Reshaping a nanobody against H-NS

The target is a bacterial protein of the H-NS histone family, a group known for binding DNA, and the sequence used may cover just one domain. The site lies near its C-terminus and combines a glycine-rich loop, a short helical stretch and the turn that follows.

Target sequence: MPLDELWKLHGEVITALASSMEAQKLELQKRLDELGVRFGGSPKDVPQPRPYPKVLPKFRNPESSAETWSGRGRQPHWVLLLLARGGSLDDCRIQ

The binder is a 113-residue nanobody, numbered sequentially along its chain rather than by an antibody scheme.

Starting sequence: QVQLQESGGGLVQPGGSLRLSCAASGTPIEDLFLGWYRQAPGKERELVASITSDGDPAYAESVEGRFTISRDNVKNTLYLQMNSLKPEDTAMYYCRDDTSGSWGQGTQVTVSS

A model of the two together, with the target as the first chain:
């Protein structure tokens, strides 16, 4: 595929994805509003979601800043690659 | 500062088993990210198995199903149970603190008839 056509396809995918995400957001908001109306009570009478523990990232992939890990649970593939190449976790700790 | 000492290496026949130990001192083992590495003659050192501070293990494909990484928090010791050993498992085995990059001294494992 020529570069011009590939770039055009990329733009079309981004536009379609953004439209789909906005439509889902609007539908979820509508459903949330309907649940509030159907219950009819004050906000204090609506069950509150339980606070979830925050799992803060502790390590960041030096080759991809979007990839992080909390240090808990299963090791991500990027961590295993870093260890196999001789890297250490202190070298990728988030300050 | 963690200090690591490997033991339990030796000569074993193909198909046999061996358990390596890595005694850690200076830090509780449950606070460490630890790994076993090996280096065969003429080859680069490679990751064999790792374990997170939560106790979640990972293995190299070449040893999966045959080796088991574990630890004993009371003895502050990391283990590698090696089963169904093959001649290609012959190497110097090292434990490592994957957090700091600190190495132990190594223990030799030789698989030969």
């Amino acid at each position: 595929m020529p570069l011009d056509e590939l770039w055009k396809l990329h733009g079309e995918v981004i536009t379609a994805l953004a439209s789909s995400m906005e439509a889902q957001k609007l539908e979820l908001q509508k459903r949330l509003d309907e649940l509030g109306v159907r219950f009819g009570g004050s906000p204090k009478d609506v069950p509150q979601p339980r606070p979830y523990p925050k799992v803060l990232p502790k390590f960041r992939n030096p080759e991809s800043s979007a990839e992080t890990w909390s240090g808990r649970g299963r090791q991500p593939h990027w961590v295993l690659l870093l260890l196999a190449r001789g890297g250490s976790l202190d070298d990728c700790r988030i300050q | 500062q963690v200090q690591l000492q490997e033991s339990g290496g030796g000569l074993v026949q193909p198909g046999g088993s061996l358990r390596l130990s890595c005694a850690a001192s200076g830090t509780p083992i449950e606070d460490l990210f630890l790994g076993w590495y090996r280096q065969a003659p003429g080859k680069e050192r490679e990751l064999v198995a790792s374990i997170t501070s939560d106790g979640d293990p990972a293995y190299a494909e070449s040893v999966e199903g045959r080796f088991t990484i574990s630890r004993d928090n009371v003895k502050n010791t990391l283990y590698l149970q090696m089963n169904s050993l093959k001649p290609e498992d012959t190497a110097m085995y090292y434990c490592r603190d994957d957090t700091s990059g600190s190495w132990g001294q190594g223990t030799q494992v030789t698989v030969s008839s």

All structures here are models, and every verdict on binding is a prediction drawn from the modeled interface, not a measurement.

At the start, the binder's CDR2 lies along the target's Trp69 and Gly73 to Gln75, and its Ala58 reaches the target's Leu80. CDR3 meets the target between Leu83 and Asp90, largely through hydrogen bonds to the backbone. CDR1 contributes Phe33, and the framework's Leu47 rests on the target's Ala84. Each round makes replacements in the binder and is compared with the parent sequence, the best design up to that point.

What does Ser53Asn + Arg96Leu + Asp98Asn do? It is predicted to be very harmful. In the parent's CDR3, Arg96 hydrogen-bonds to the backbone of the target's Gly86 and Gly87, and Asp98 contacts its Leu83 and Leu89, while Ser53 in CDR2 is peripheral. The variant has no reliable placement. Leucine cannot make arginine's side-chain bonds, which is one plausible cause.

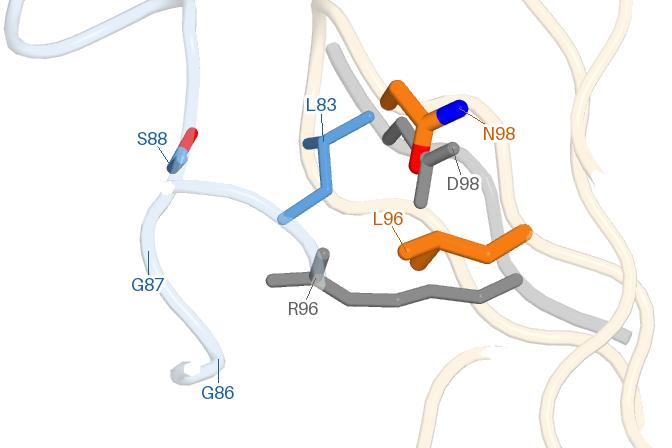
Asp98Asn and Arg96Leu near the target's Leu83, Gly86 and Gly87, with old side chains gray, new ones orange and target residues blue. Each close-up shows one of several predicted models, with close polar atoms joined by dashes; some don't hold up in repeat predictions, and the text doesn't count them.

How does Thr52Asn + Thr99Asn + Ser100Val fare? A much weaker binder is expected, and the model cannot settle on a binding position. Thr52 in CDR2 normally nestles against the target's Trp69 and Gln75, a spot that may not suit the more polar asparagine. In CDR3, Thr99 bonds backbone to backbone with the target's Leu89 and Asp90, and Ser100 only grazes the site.

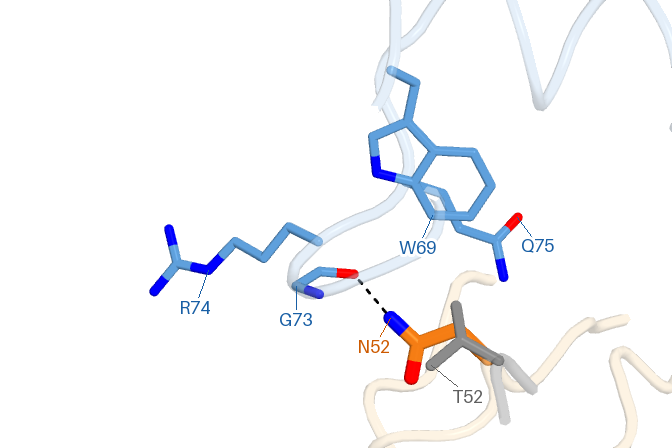
Thr52Asn beside the target's Trp69 and Gln75.

What about Thr52Phe + Arg96Thr + Thr99Ile? The predicted harm is large, with no dependable complex. A phenyl ring may be too big for Thr52's place against the target's Trp69, and threonine is probably too short to reach the backbone that Arg96 holds.

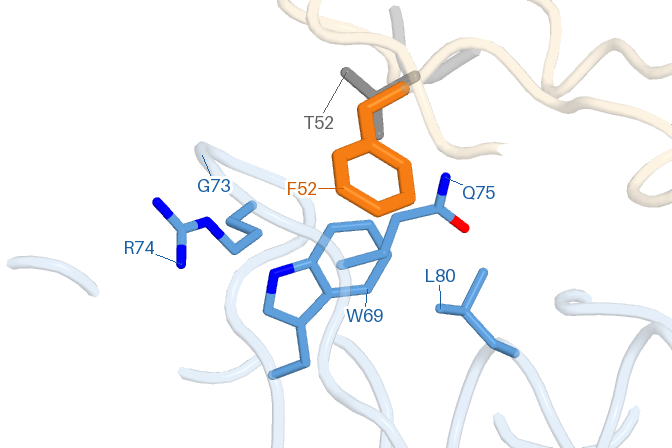
Thr52Phe near the target's Trp69 and Gln75, overlaid on the parent's pose.

Where does Ser53Leu + Arg96Ser + Ser100His lead? It leads to a far weaker predicted binder that cannot be placed with confidence. The two original serines only skim the target, Ser53 at its Gly71 and Ser100 at its Ser88 and Asp90. Suspicion therefore falls on losing the hydrogen bonds of Arg96.

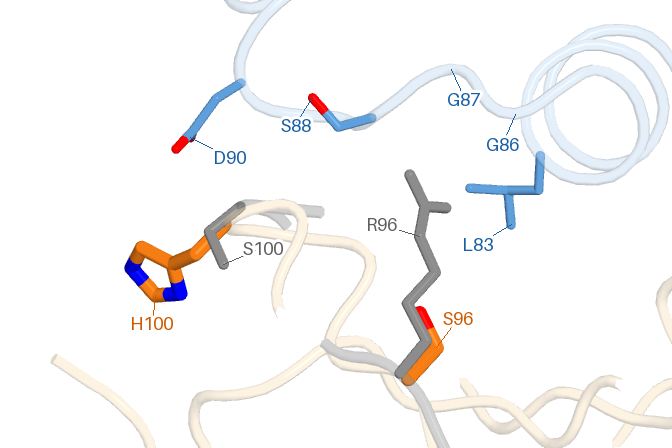
Arg96Ser and Ser100His near the target's Gly86, Gly87 and Asp90, overlaid on the parent's pose.

What happens with Phe33Pro + Thr99Val + Gly101Ile? This set is predicted to be severely harmful, and its binding position is unresolved. Phe33 had rested on the target's Trp69, Gly71 and Leu89. Proline could distort CDR1, while valine removes the hydroxyl of Thr99 and isoleucine adds bulk where CDR3's Gly101 brushes the target's Ser88.

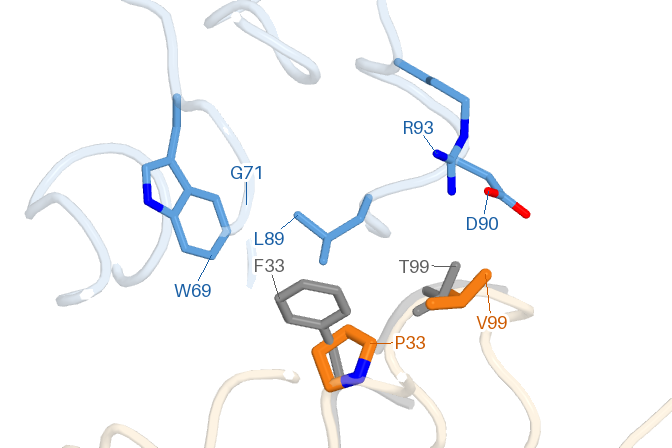
Thr99Val and Phe33Pro near the target's Trp69, Leu89 and Asp90, overlaid on the parent's pose.

How does Ser53Thr + Asp54Asn + Ser100Gly compare? It is expected to be a weaker binder, again without a trustworthy placement. Of the three original residues, only Asp54 in CDR2 makes a firm contact, a hydrogen bond to the backbone of the target's Gly73. Neutral asparagine may be a poorer partner there, though the other replacements could contribute.

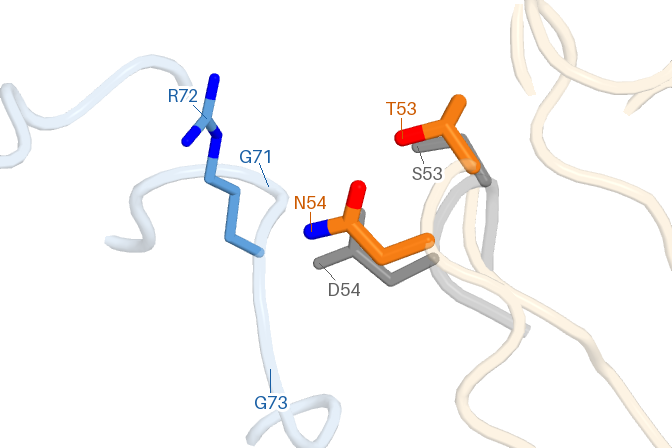
Asp54Asn and Ser53Thr beside the target's Gly71, Arg72 and Gly73.

What is the effect of Ser50Tyr + Thr52His? The pair is predicted to be highly harmful. In the parent's CDR2, Ser50 hydrogen-bonds to the target's Gln75 and Thr52 sits against the same residue. Putting rings in place of both small side chains probably crowds it, and no convincing complex emerges.

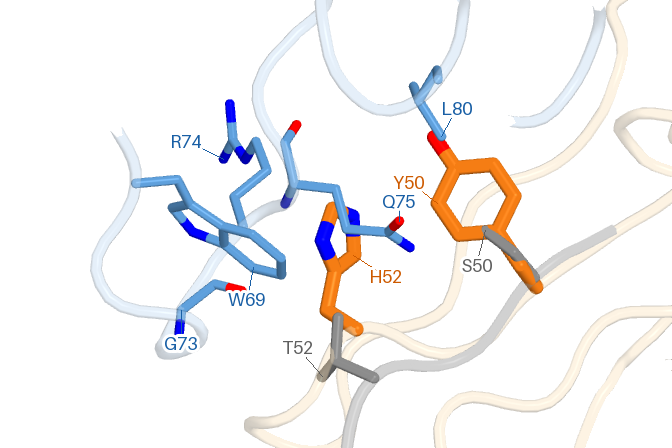
Thr52His and Ser50Tyr around the target's Trp69 and Gln75, overlaid on the parent's pose.

What comes of Phe33Leu + Pro57Ala + Asp98Asn? It is predicted to be helpful and becomes the parent sequence. Leu33 keeps contact with the target's Trp69 and Leu89 but not its Gly71, and Ala57 in CDR2 now brushes its Gln75. Asn98 retains aspartate's packing on the target's Leu83 and backbone bond with its Leu89, and a neutral amide may sit more comfortably by these leucines.

Nearby, the framework's Tyr37 now leans on the target's Leu83 and bonds to its backbone, and the binder's Ser50 adds a backbone bond to the target's Gln75. The binder's Asp56 loses its bond to the target's Arg74 backbone. The credit cannot be divided from this round alone.

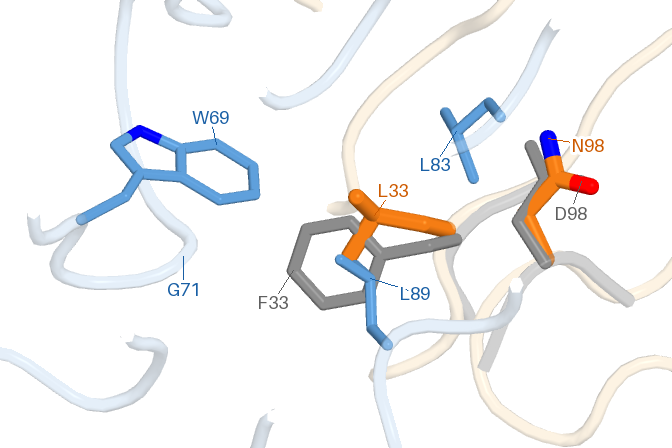
Phe33Leu and Asp98Asn near the target's Trp69, Leu83 and Leu89, with the old binder overlaid on the new pose.

What does Thr52Tyr + Arg96Lys + Thr99Trp bring? Predicted binding falls sharply, and the model finds no secure placement. Lysine keeps the charge of Arg96 but lacks its broad, forked hydrogen-bonding group, which may be needed to span the target's Gly86 and Gly87. The two large aromatics could equally be responsible.

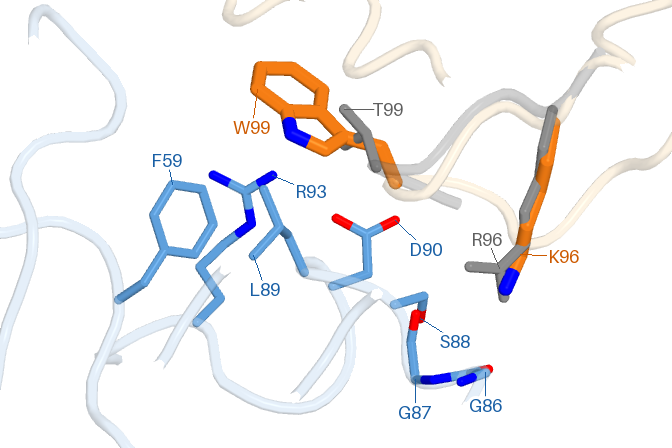
Thr99Trp and Arg96Lys along the target's Gly86 to Asp90, overlaid on the parent's pose.

And Thr52Tyr + Asp56Ser + Ser100Tyr? A much weaker binder is expected, with its position left uncertain. In this parent, CDR2's Asp56 lies against the target's Gly73 and Arg74 and forms several hydrogen bonds with its Gln75. Serine may be too short to do all this, and tyrosine again enlarges the binder's position 52.

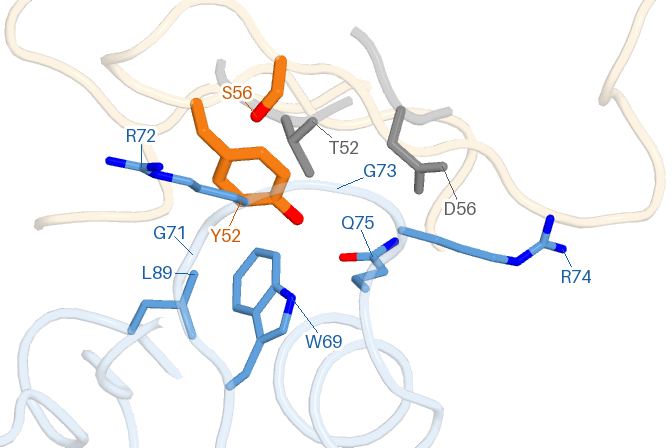
Thr52Tyr and Asp56Ser near the target's Trp69, Gly73, Arg74 and Gln75.

How does Thr52Gln + Gly101His turn out? It is predicted to be very harmful and yields no credible complex. Glutamine is flexible but longer than threonine, so it too may fit poorly between the target's Trp69 and Gln75. Histidine near the target's Ser88 is a second possible cause.

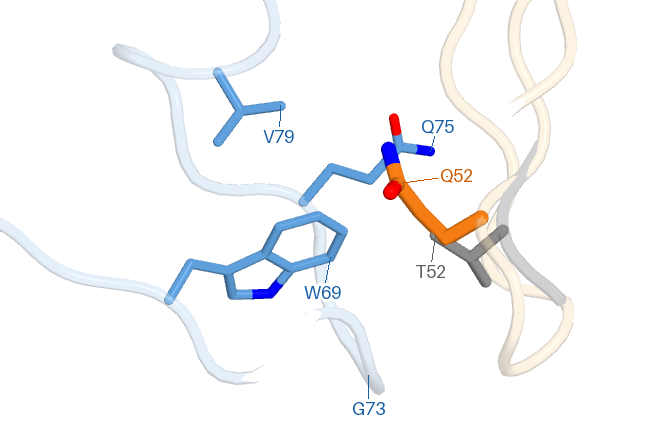
Thr52Gln near the target's Trp69 and Gln75, overlaid on the parent's pose.

What follows from Gly55Leu + Asp56Asn? A stronger binder is expected, and this pair is carried forward as the parent sequence. Position 55 in CDR2 has no lasting target contact before or after. Asn56 still lies against the target's Gly73 and Arg74 and bonds through its own backbone to Gln75, but lacks aspartate's other bonds to that residue. The contacts do not explain the gain.

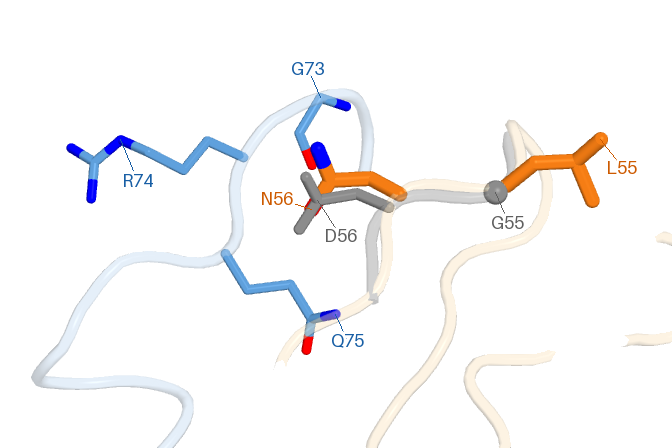
Asp56Asn and Gly55Leu beside the target's Gly73, Arg74 and Gln75.

What does Leu33Trp + Ser50Gly change? The combination is predicted to be harmful. Leu33 touches the target's Leu83 and Leu89 in this parent, whereas Trp33 spreads over its Phe59, Trp69, Gly71 and Leu89 and bonds to the Gly71 backbone. The binder's Arg96 also settles against the target's Gly86. However, Gly50 loses serine's hydrogen bonds to the target's Gln75, and the binder's Asn56 loses its backbone bond there too. The extra packing apparently does not make up for a looser hold on Gln75.

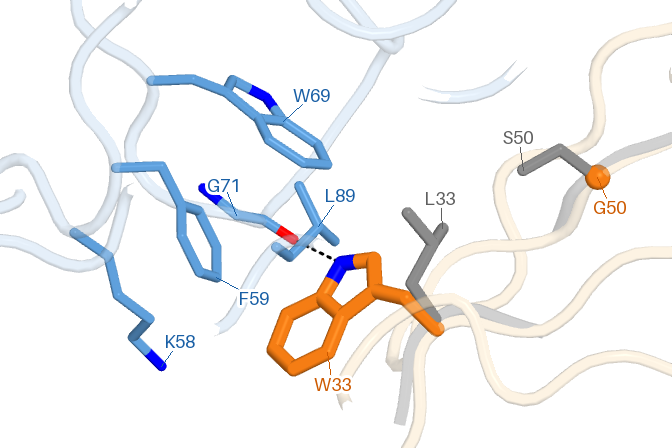
Leu33Trp and Ser50Gly with the target's Phe59, Trp69, Gly71 and Leu89, the old binder overlaid on the new pose.

What of Leu33Trp + Ser50Arg? Here the predicted harm is severe, and no reliable placement remains. Trp33 still allowed a modeled complex when paired with Gly50, so the long arginine probably fits badly where serine met the target's Gln75, at least alongside tryptophan.

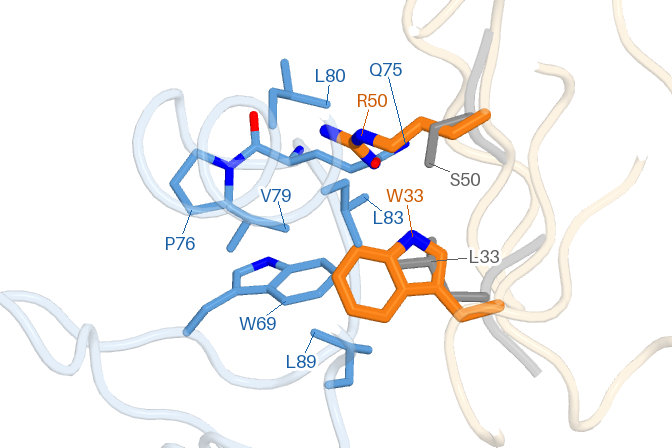
Leu33Trp and Ser50Arg near the target's Trp69, Gln75 and Leu83, overlaid on the parent's pose.

How does Ser50Ala + Thr99Val + Gly101Ser perform? It is expected to be a far weaker binder, with no well-defined complex. Alanine removes the hydroxyl that serves the target's Gln75, valine removes another near its Asp90, and serine restricts a flexible glycine position in CDR3. Any of these modest changes might matter.

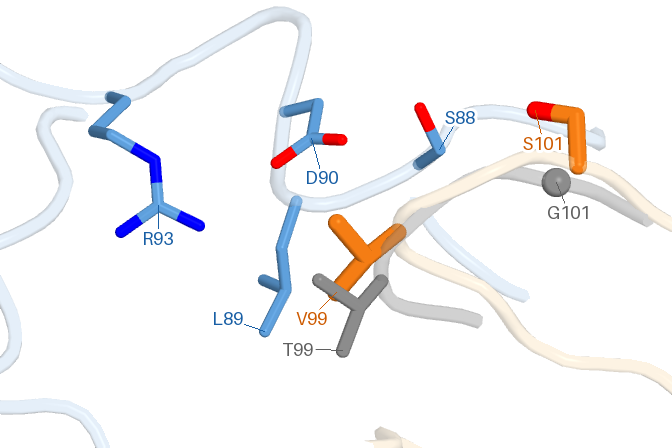
Thr99Val and Gly101Ser near the target's Ser88, Leu89 and Asp90, overlaid on the parent's pose.

What results from Ala57Gln + Gly101Thr? The pair is predicted to be very harmful. Gln57 brushes the target's Gln75 just as alanine did, Thr101 gains a hydrogen bond to the target's Ser88, and the binder's Asn56 gains one to the Gln75 backbone. These contacts do not account for the loss, a reminder that added hydrogen bonds need not improve a design.

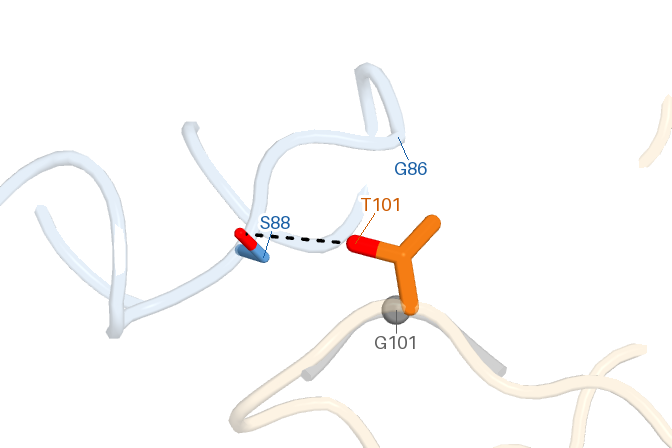
Gly101Thr near the target's Gly86 and Ser88, with the old binder overlaid on the new pose.

What does Glu30Asp + Leu33Gly + Ser100His do? It is predicted to be helpful and takes over as the parent sequence. Position 30 in CDR1 stays clear of the target, and Gly33 gives up leucine's packing on the target's Leu83 and Leu89. His100 hydrogen-bonds to the target's Asp90, which serine only grazed. Histidine's reach and ability to donate to a carboxylate could explain the gain, but it is not tested alone, and it did not rescue the earlier variant that also lost Arg96.

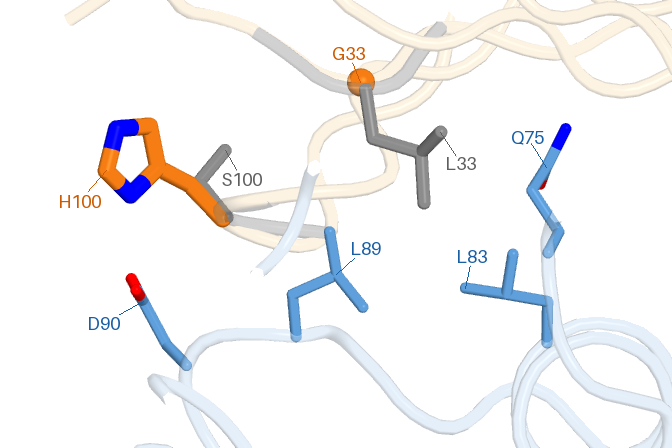
Leu33Gly and Ser100His near the target's Leu83, Leu89 and Asp90.

Where does Ser50Tyr + Asn56Thr + Asn98Pro take the design? A much weaker binder is expected, and it sits on the target differently. Tyr50 leaves the target's Gln75 for its Leu83 and Ser88 to Asp90. Thr56 moves from the target's Gly73 to Gln75 stretch to its Lys58, Phe59, Trp69 and Gly71. Pro98 rests on the target's Gly87 and Ser88 and, lacking a backbone NH, may be unable to sustain asparagine's bond with Leu89.

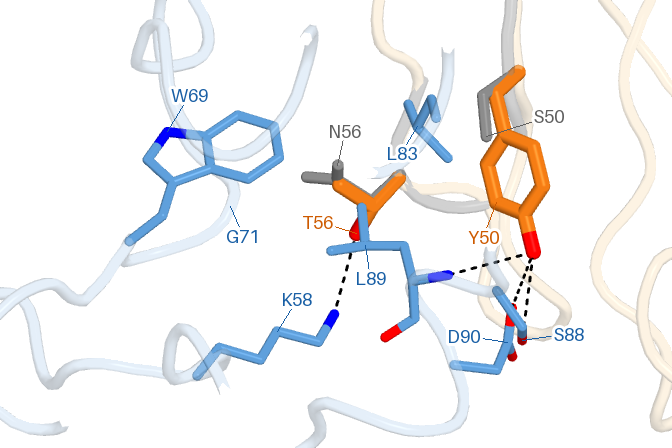
Ser50Tyr and Asn56Thr near the target's Lys58, Trp69, Leu83 and Asp90, with the old binder overlaid on the new pose.

What happens with Leu32Phe + Asn98Asp? It is predicted to be harmful. Position 32 in CDR1 makes no steady target contact either way, and Asp98 keeps asparagine's contacts with the target's Leu83 and Leu89. Yet the binder's Tyr37 lets go of Leu83, and its Ser50 loses the backbone bond to the target's Gln75. These same contacts appeared when Asn98 entered the parent, suggesting that the neutral residue supports them, although an effect of Phe32 cannot be excluded.

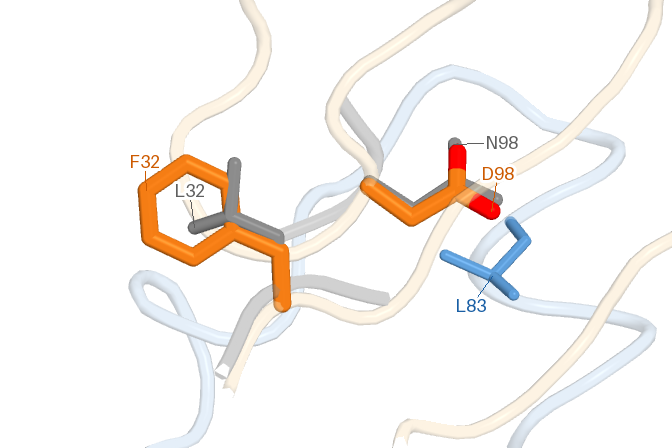
Asn98Asp and Leu32Phe, with the target's Leu83.

The best design overall differs from the start by Glu30Asp + Phe33Gly + Gly55Leu + Asp56Asn + Pro57Ala + Asp98Asn + Ser100His. It is expected to be a much stronger binder than the starting sequence, although confidence in its modeled interface is only moderate.

Final sequence: QVQLQESGGGLVQPGGSLRLSCAASGTPIDDLGLGWYRQAPGKERELVASITSDLNAAYAESVEGRFTISRDNVKNTLYLQMNSLKPEDTAMYYCRDNTHGSWGQGTQVTVSS

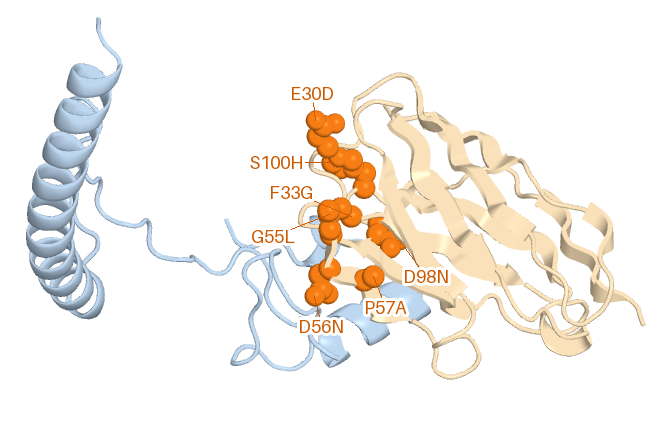
The whole final complex, with the target pale blue, the binder pale orange and side chains that differ from the start as orange spheres.

Against this target, the predictions favor compact polar residues in CDR2. The binder's Ser50 and Asn56 hydrogen-bond to the target's Gln75, Thr52 fits against its Trp69 and Gln75, and Asp54 meets its Arg72 and the Gly73 backbone. On the target's helix, the binder's Ala58, Tyr37 and Leu47 supply nonpolar contact with Leu80, Leu83 and Ala84 respectively, with the tyrosine adding a hydrogen bond.

In CDR3, the predictions favor the long Arg96 for the target's Gly86 and Gly87 backbone, neutral Asn98 beside its Leu83 and Leu89, and Thr99 and His100 to bond with its Asp90. The binder's position 33 does not appear to need a large side chain.

They argue against bulk at binder positions 50 and 52, loss of the Ser50 hydroxyl, and replacing Arg96, Thr99 or Gly101. Every variant that altered one of these five positions is predicted to bind more weakly, but each carried several replacements, so the evidence lies in the repeated pattern rather than in any single test.